The target is a DUF2442 domain-containing protein from Caldilineaceae.

Target sequence: MDRLLHPSSADIAGGYHTADPLTWPPEFVLAVTAVEHVAAHRLRLTFSDGYAREIDFEPFLTSSVHPQIRQFLDLENFLDFRLEDGDLVWGEYELCFAIADLYTGQL

Starting nanobody, numbered sequentially along the chain: QVQLVESGGGLVRPGGSLRLSCAASGSISGILVMGWYRQAPGKQRELVARIDDSGETEYADSVKGRFTISRDNAKNAVYLQMNSLKPEDTAVYYCNAIRLMKQLLLYWGQGTQVTVSS

All structures and binding outcomes here are computed predictions, not assay results.

The first design combines Val33→Trp, Arg50→Trp, Leu104→Phe and Leu106→Tyr, and is predicted to bind worse than the starting nanobody. It has no reliable pose. The substitutions remove the binder's Arg50 salt bridge to target Asp49 and enlarge two CDR3 residues whose backbones pair with target Leu30 and Phe28. Lost charge and crowding are both plausible causes, and the starting sequence stays.

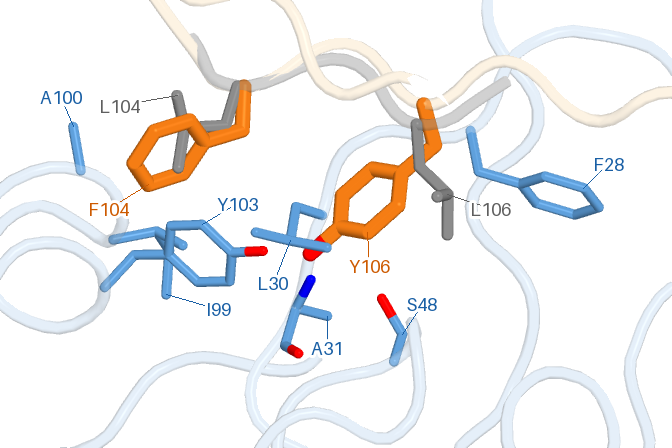
Leu106→Tyr and Leu104→Phe are laid onto the earlier pose near target Phe28, Leu30 and Tyr103, with old side chains gray, new ones orange and target residues blue. Each close-up shows one of several predicted models, with close polar atoms joined by dashes; the text goes by what most predictions agree on, which may be fewer bonds.

Leu104→Met with Tyr107→Val moves predicted affinity up from the start. Binder Met104 keeps the backbone hydrogen bond to target Leu30 and the packing against Leu30, Ile99, Ala100 and Tyr103. Binder position 107 trades a hydrogen bond with target Glu27 for contact with Pro25. The pose shifts, and binder Arg99 gains a salt bridge to target Glu27. Either substitution could be responsible, and both carry forward.

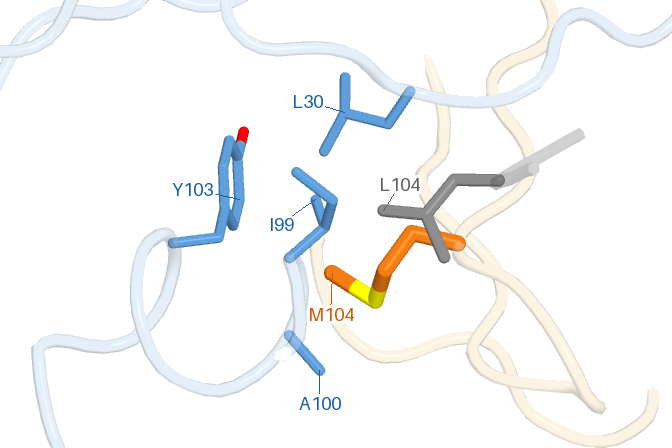
Leu104→Met is shown with target Leu30, Ile99, Ala100 and Tyr103.

For Val33→Phe with Leu106→Pro, the predicted outcome against the best design so far is a large loss. No dependable pose emerges. Binder Leu106 shares a backbone hydrogen bond with target Phe28, and proline, which lacks an amide hydrogen, probably disrupts that pairing. Added bulk at binder position 33, which only grazes target Tyr103, may contribute.

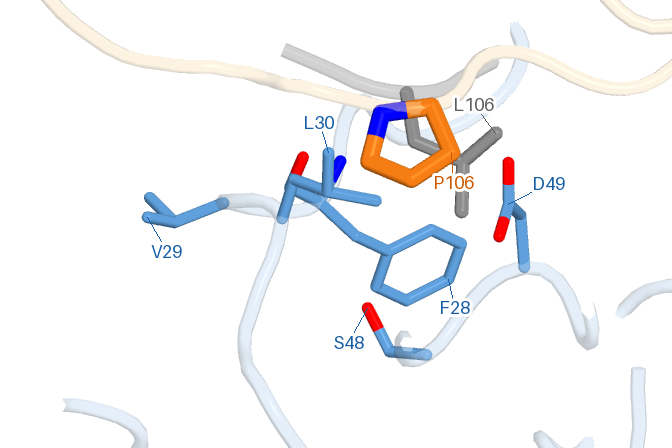
Leu106→Pro is laid onto the earlier pose beside target Phe28, Leu30 and Asp49.

With Arg99→Tyr alone, the nanobody is predicted to be a far inferior binder. The arginine in CDR3 forms a salt bridge with target Glu27, which neutral tyrosine cannot replace. The new pose is uncertain, but the result suggests that this charge pair matters.

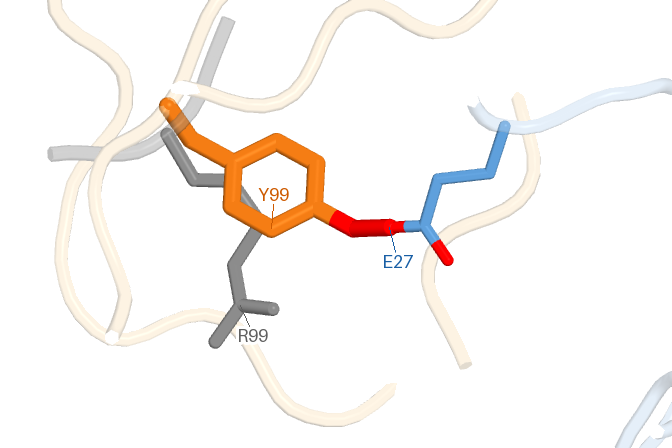
Arg99→Tyr is shown with target Glu27.

One would expect a design with Glu58→Leu, Met104→Tyr, Leu105→Arg and Leu106→Ser to bind much more weakly than the best so far. It gives up the binder's Glu58 hydrogen bond to target Tyr51 and puts polar groups on three consecutive hydrophobic contact residues. Without a trustworthy pose, these effects cannot be separated.

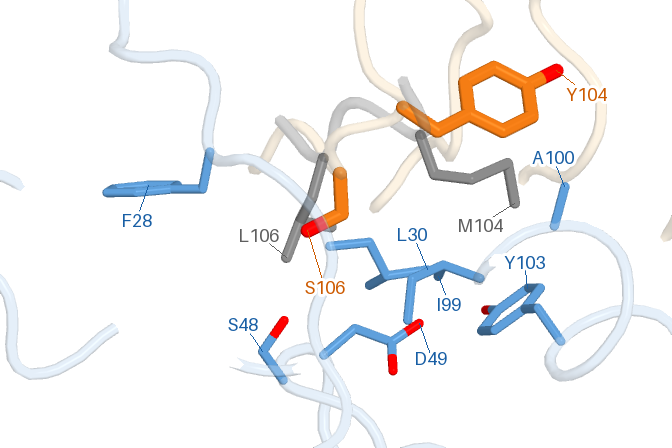
Met104→Tyr and Leu106→Ser are laid onto the earlier pose near target Phe28, Leu30, Asp49 and Tyr103.

Leu105→Arg on its own is computed to bind worse than the best design so far. The leucine rests against target Glu27 and Val29. A positive charge might seem suited to the glutamate, but the model cannot place this variant confidently, and nonpolar packing against the valine may be worth more.

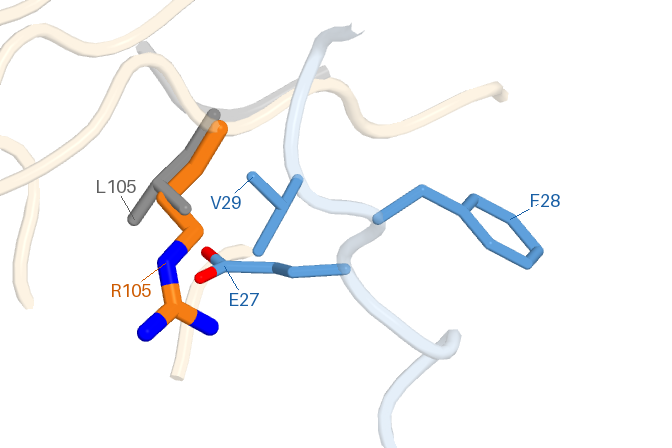
Leu105→Arg is shown with target Glu27, Phe28 and Val29.

Met104→Phe sends predicted affinity sharply down. The methionine sits in a hydrophobic pocket formed by target Leu30, Ile99, Ala100 and Tyr103. Phenylalanine is also hydrophobic, so the likely problem is its broad, rigid ring, although there is no reliable pose to confirm a clash.

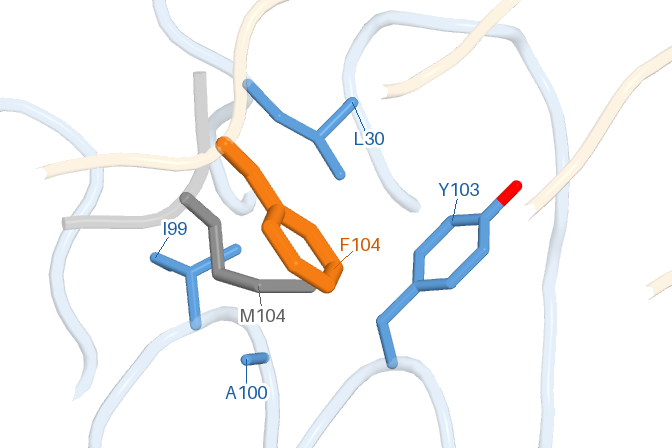
Met104→Phe is shown with target Leu30, Ile99, Ala100 and Tyr103.

The modelled outcome for Leu105→Pro with Val107→Ala is a large loss, and the pose is unresolved. Binder Leu105 lies between the two residues that pair with the target backbone, where proline could distort the strand. The substitutions may also reduce packing against target Glu27, Val29 and Pro25.

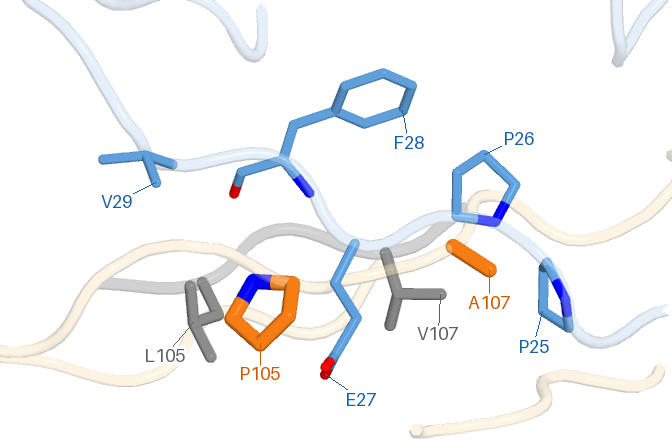
Leu105→Pro and Val107→Ala are laid onto the earlier pose along target Pro25 to Val29.

With Leu106→Ala installed, the nanobody is predicted to be far superior to the best design so far. Alanine keeps the backbone hydrogen bond to target Phe28 and lies against Phe28 and Leu30, leaving the leucine's contact with target Asp49 behind. Binder Val107 loses target Pro25, but framework Gln1 now reaches target Pro25 and Pro26, and framework Val5 meets target Trp24. A smaller side chain may let the binder settle closer while sparing the aspartate a greasy neighbour. The substitution carries forward.

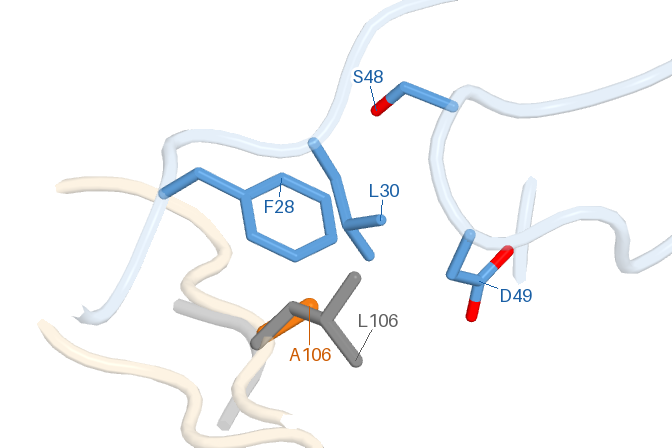
Leu106→Ala is shown with target Phe28, Leu30, Ser48 and Asp49.

One would expect the design adding Gly30→Asn, Ile98→Val, Met101→Ala and Lys102→Ser to bind more tightly still. Of these binder positions, only 98 touches the target steadily, and valine there keeps target Tyr103 while losing Leu30. Binder Arg99 and Ala106 also lose some packing. The contacts do not explain the gain, and all four substitutions are kept as a group.

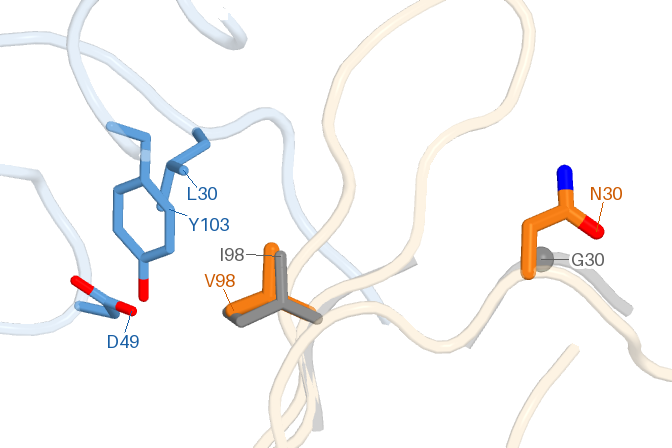
Ile98→Val and Gly30→Asn are shown with target Leu30, Asp49 and Tyr103.

Leu105→Phe with Ala106→Met is predicted to bind far worse than the best design so far. The phenylalanine keeps the leucine's partners, while the methionine extends to target Leu30, Ser48 and Asp49. Binder Gln1, however, loses its hold on target Pro25, Pro26 and Glu27. This fits the idea that bulk at 106 changes how the binder seats, though the phenylalanine may share the blame.

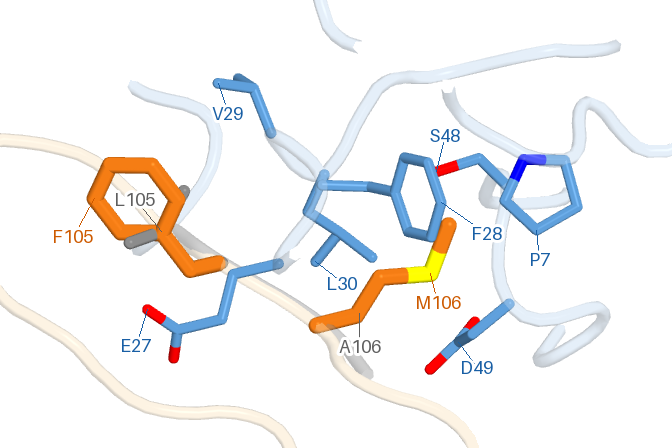
Ala106→Met and Leu105→Phe are shown near target Glu27 to Leu30, Ser48 and Asp49, with the old binder laid onto the new pose.

Val98→Arg drives computed affinity far down and leaves no credible pose. The valine makes a compact nonpolar contact with target Tyr103. A long, charged side chain probably fits poorly there, even with target Asp49 nearby.

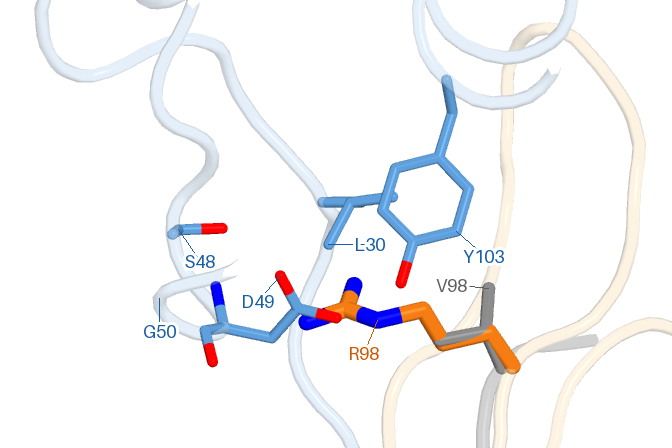
Val98→Arg is laid onto the earlier pose near target Leu30, Asp49 and Tyr103.

For Arg50→Lys with Val107→Leu, the predicted result is a large loss. In CDR2, Arg50 both packs against and hydrogen-bonds to target Tyr51 and Tyr103. Lysine keeps only the packing with the former and the bond to the latter. Binder position 107 still touches target Glu27, but the pose shifts and binder Gln1 loses contacts. Arginine's flat, multi-donor head may suit the tyrosines better, although this design does not isolate it.

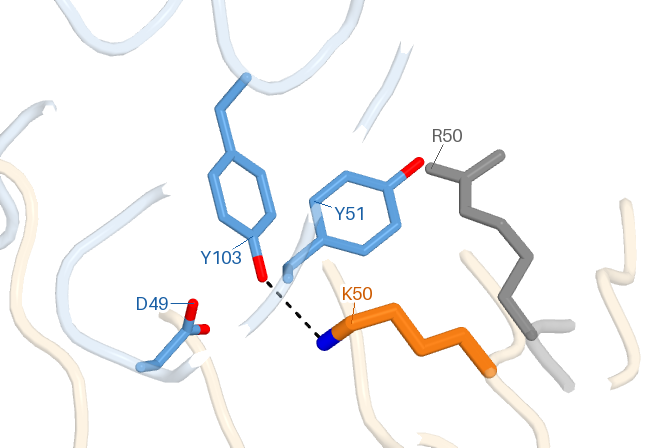
Arg50→Lys is shown with target Asp49, Tyr51 and Tyr103.

With Glu56→Ile and Met104→Val, the nanobody is modelled as a superior binder to the best design so far. Valine retains the backbone bond to target Leu30 and the packing with Leu30, Ile99 and Ala100, but no longer reaches target Tyr103. Binder Leu32 gains contact with target Ala100, and the binder's Arg50 hydrogen bond moves from the side chain of target Tyr103 to its backbone. Binder position 56 has no steady contact before or after, yet a contribution cannot be excluded. Both substitutions carry forward.

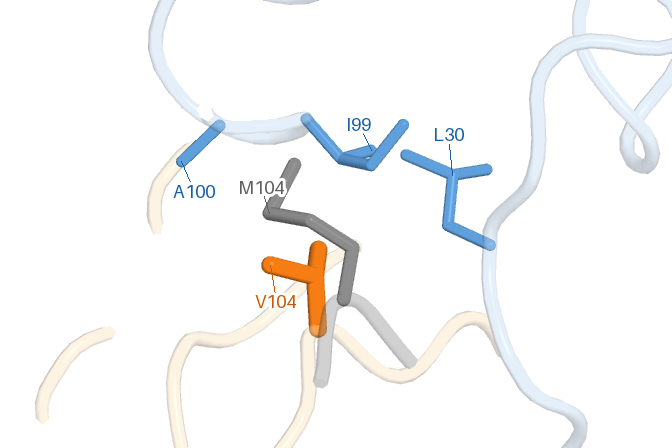
Met104→Val is shown with target Leu30, Ile99 and Ala100, with the old binder laid onto the new pose.

One would expect Arg50→Lys with Leu105→Ile to weaken binding greatly. The isoleucine keeps target Glu27 and Val29, whereas the lysine again lacks the hydrogen bond to target Tyr51. The pose shifts, giving binder Arg45 and Trp108 new contacts while Val2 and Gln3 lose theirs. Lysine is now common to two large losses, which casts suspicion on it without proving the case.

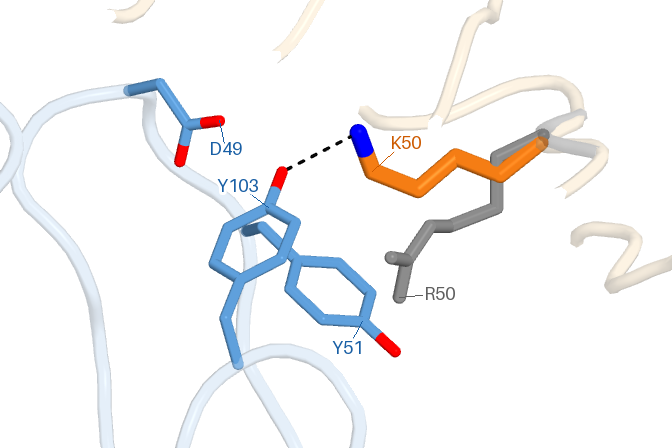
Arg50→Lys is shown with target Asp49, Tyr51 and Tyr103, with the old binder laid onto the new pose.

Leu105→Phe with Ala106→Leu is computed to bind far worse than the best design so far. Binder position 105 keeps its partners. The leucine at 106 retains its backbone bond but presses on target Asp49 instead of Phe28. Despite new hydrogen bonds elsewhere, binder Trp108 also loses target Phe28, and binder Arg50 loses its bond to the backbone of target Tyr103. Bulk at 106 is again a plausible cause, confounded by the phenylalanine.

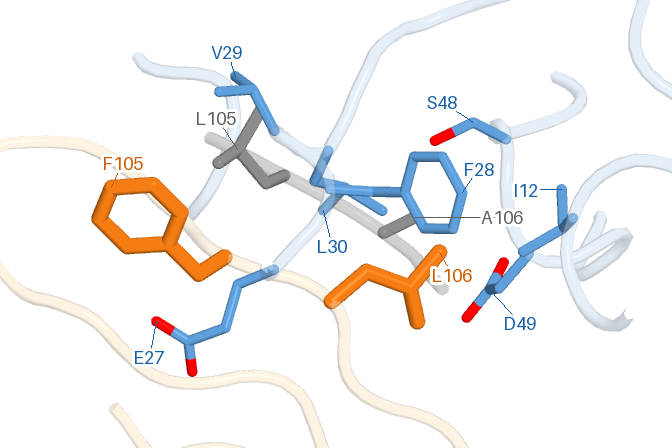
Ala106→Leu and Leu105→Phe are shown with target Glu27 to Leu30, Ser48 and Asp49.

Gln103→Asp with Ala106→Ile takes predicted affinity steeply down. The aspartate still touches target Val29, though its charge may carry a cost. The isoleucine keeps the backbone bond but moves its packing from target Phe28 to Leu30, Ser48 and Asp49, while binder Gln3 and Leu32 lose their contacts. A larger residue at 106 thus accompanies a loss even with binder Leu105 unchanged.

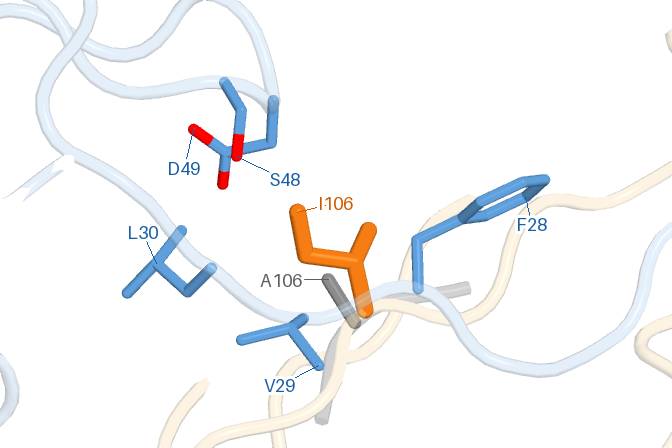
Ala106→Ile is shown with target Phe28, Leu30, Ser48 and Asp49, with the old binder laid onto the new pose.

The best design overall carries Gly30→Asn, Glu56→Ile, Ile98→Val, Met101→Ala, Lys102→Ser, Leu104→Val, Leu106→Ala and Tyr107→Val. It is predicted to bind far better than the start, with a confidently modelled interface.

Final sequence: QVQLVESGGGLVRPGGSLRLSCAASGSISNILVMGWYRQAPGKQRELVARIDDSGITEYADSVKGRFTISRDNAKNAVYLQMNSLKPEDTAVYYCNAVRLASQVLAVWGQGTQVTVSS

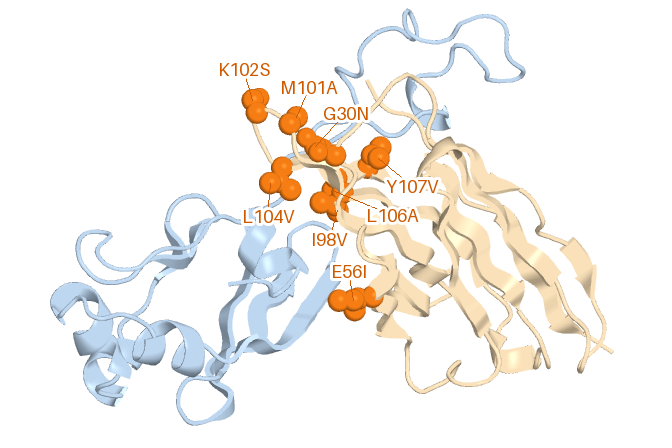
The final complex shows the target in pale blue, the binder in pale orange and the side chains that differ from the start as orange spheres.

The predictions favor a binder whose CDR3 pairs backbone to backbone with target Leu30 and Phe28 through positions 104 and 106. They favor an aliphatic side chain such as valine or methionine at 104, leucine at 105 against target Val29, and alanine at 106, the only substitution that improves predicted binding in isolation. Around that strand, they favor binder Arg99 paired with target Glu27, a compact hydrophobic residue at binder 98 against target Tyr103, and binder Arg50 bridging target Tyr51 and Tyr103. Binder Glu58 also bonds to target Tyr51, while the binder's N-terminus and Trp108 rest along target Trp24 to Phe28.

Single substitutions argue against phenylalanine at 104, arginine at 98 or 105, and tyrosine at 99. With less certainty, combined substitutions argue against proline in the paired strand and lysine at 50. Bulky side chains at 106 are also disfavored, even when they touch more of the target.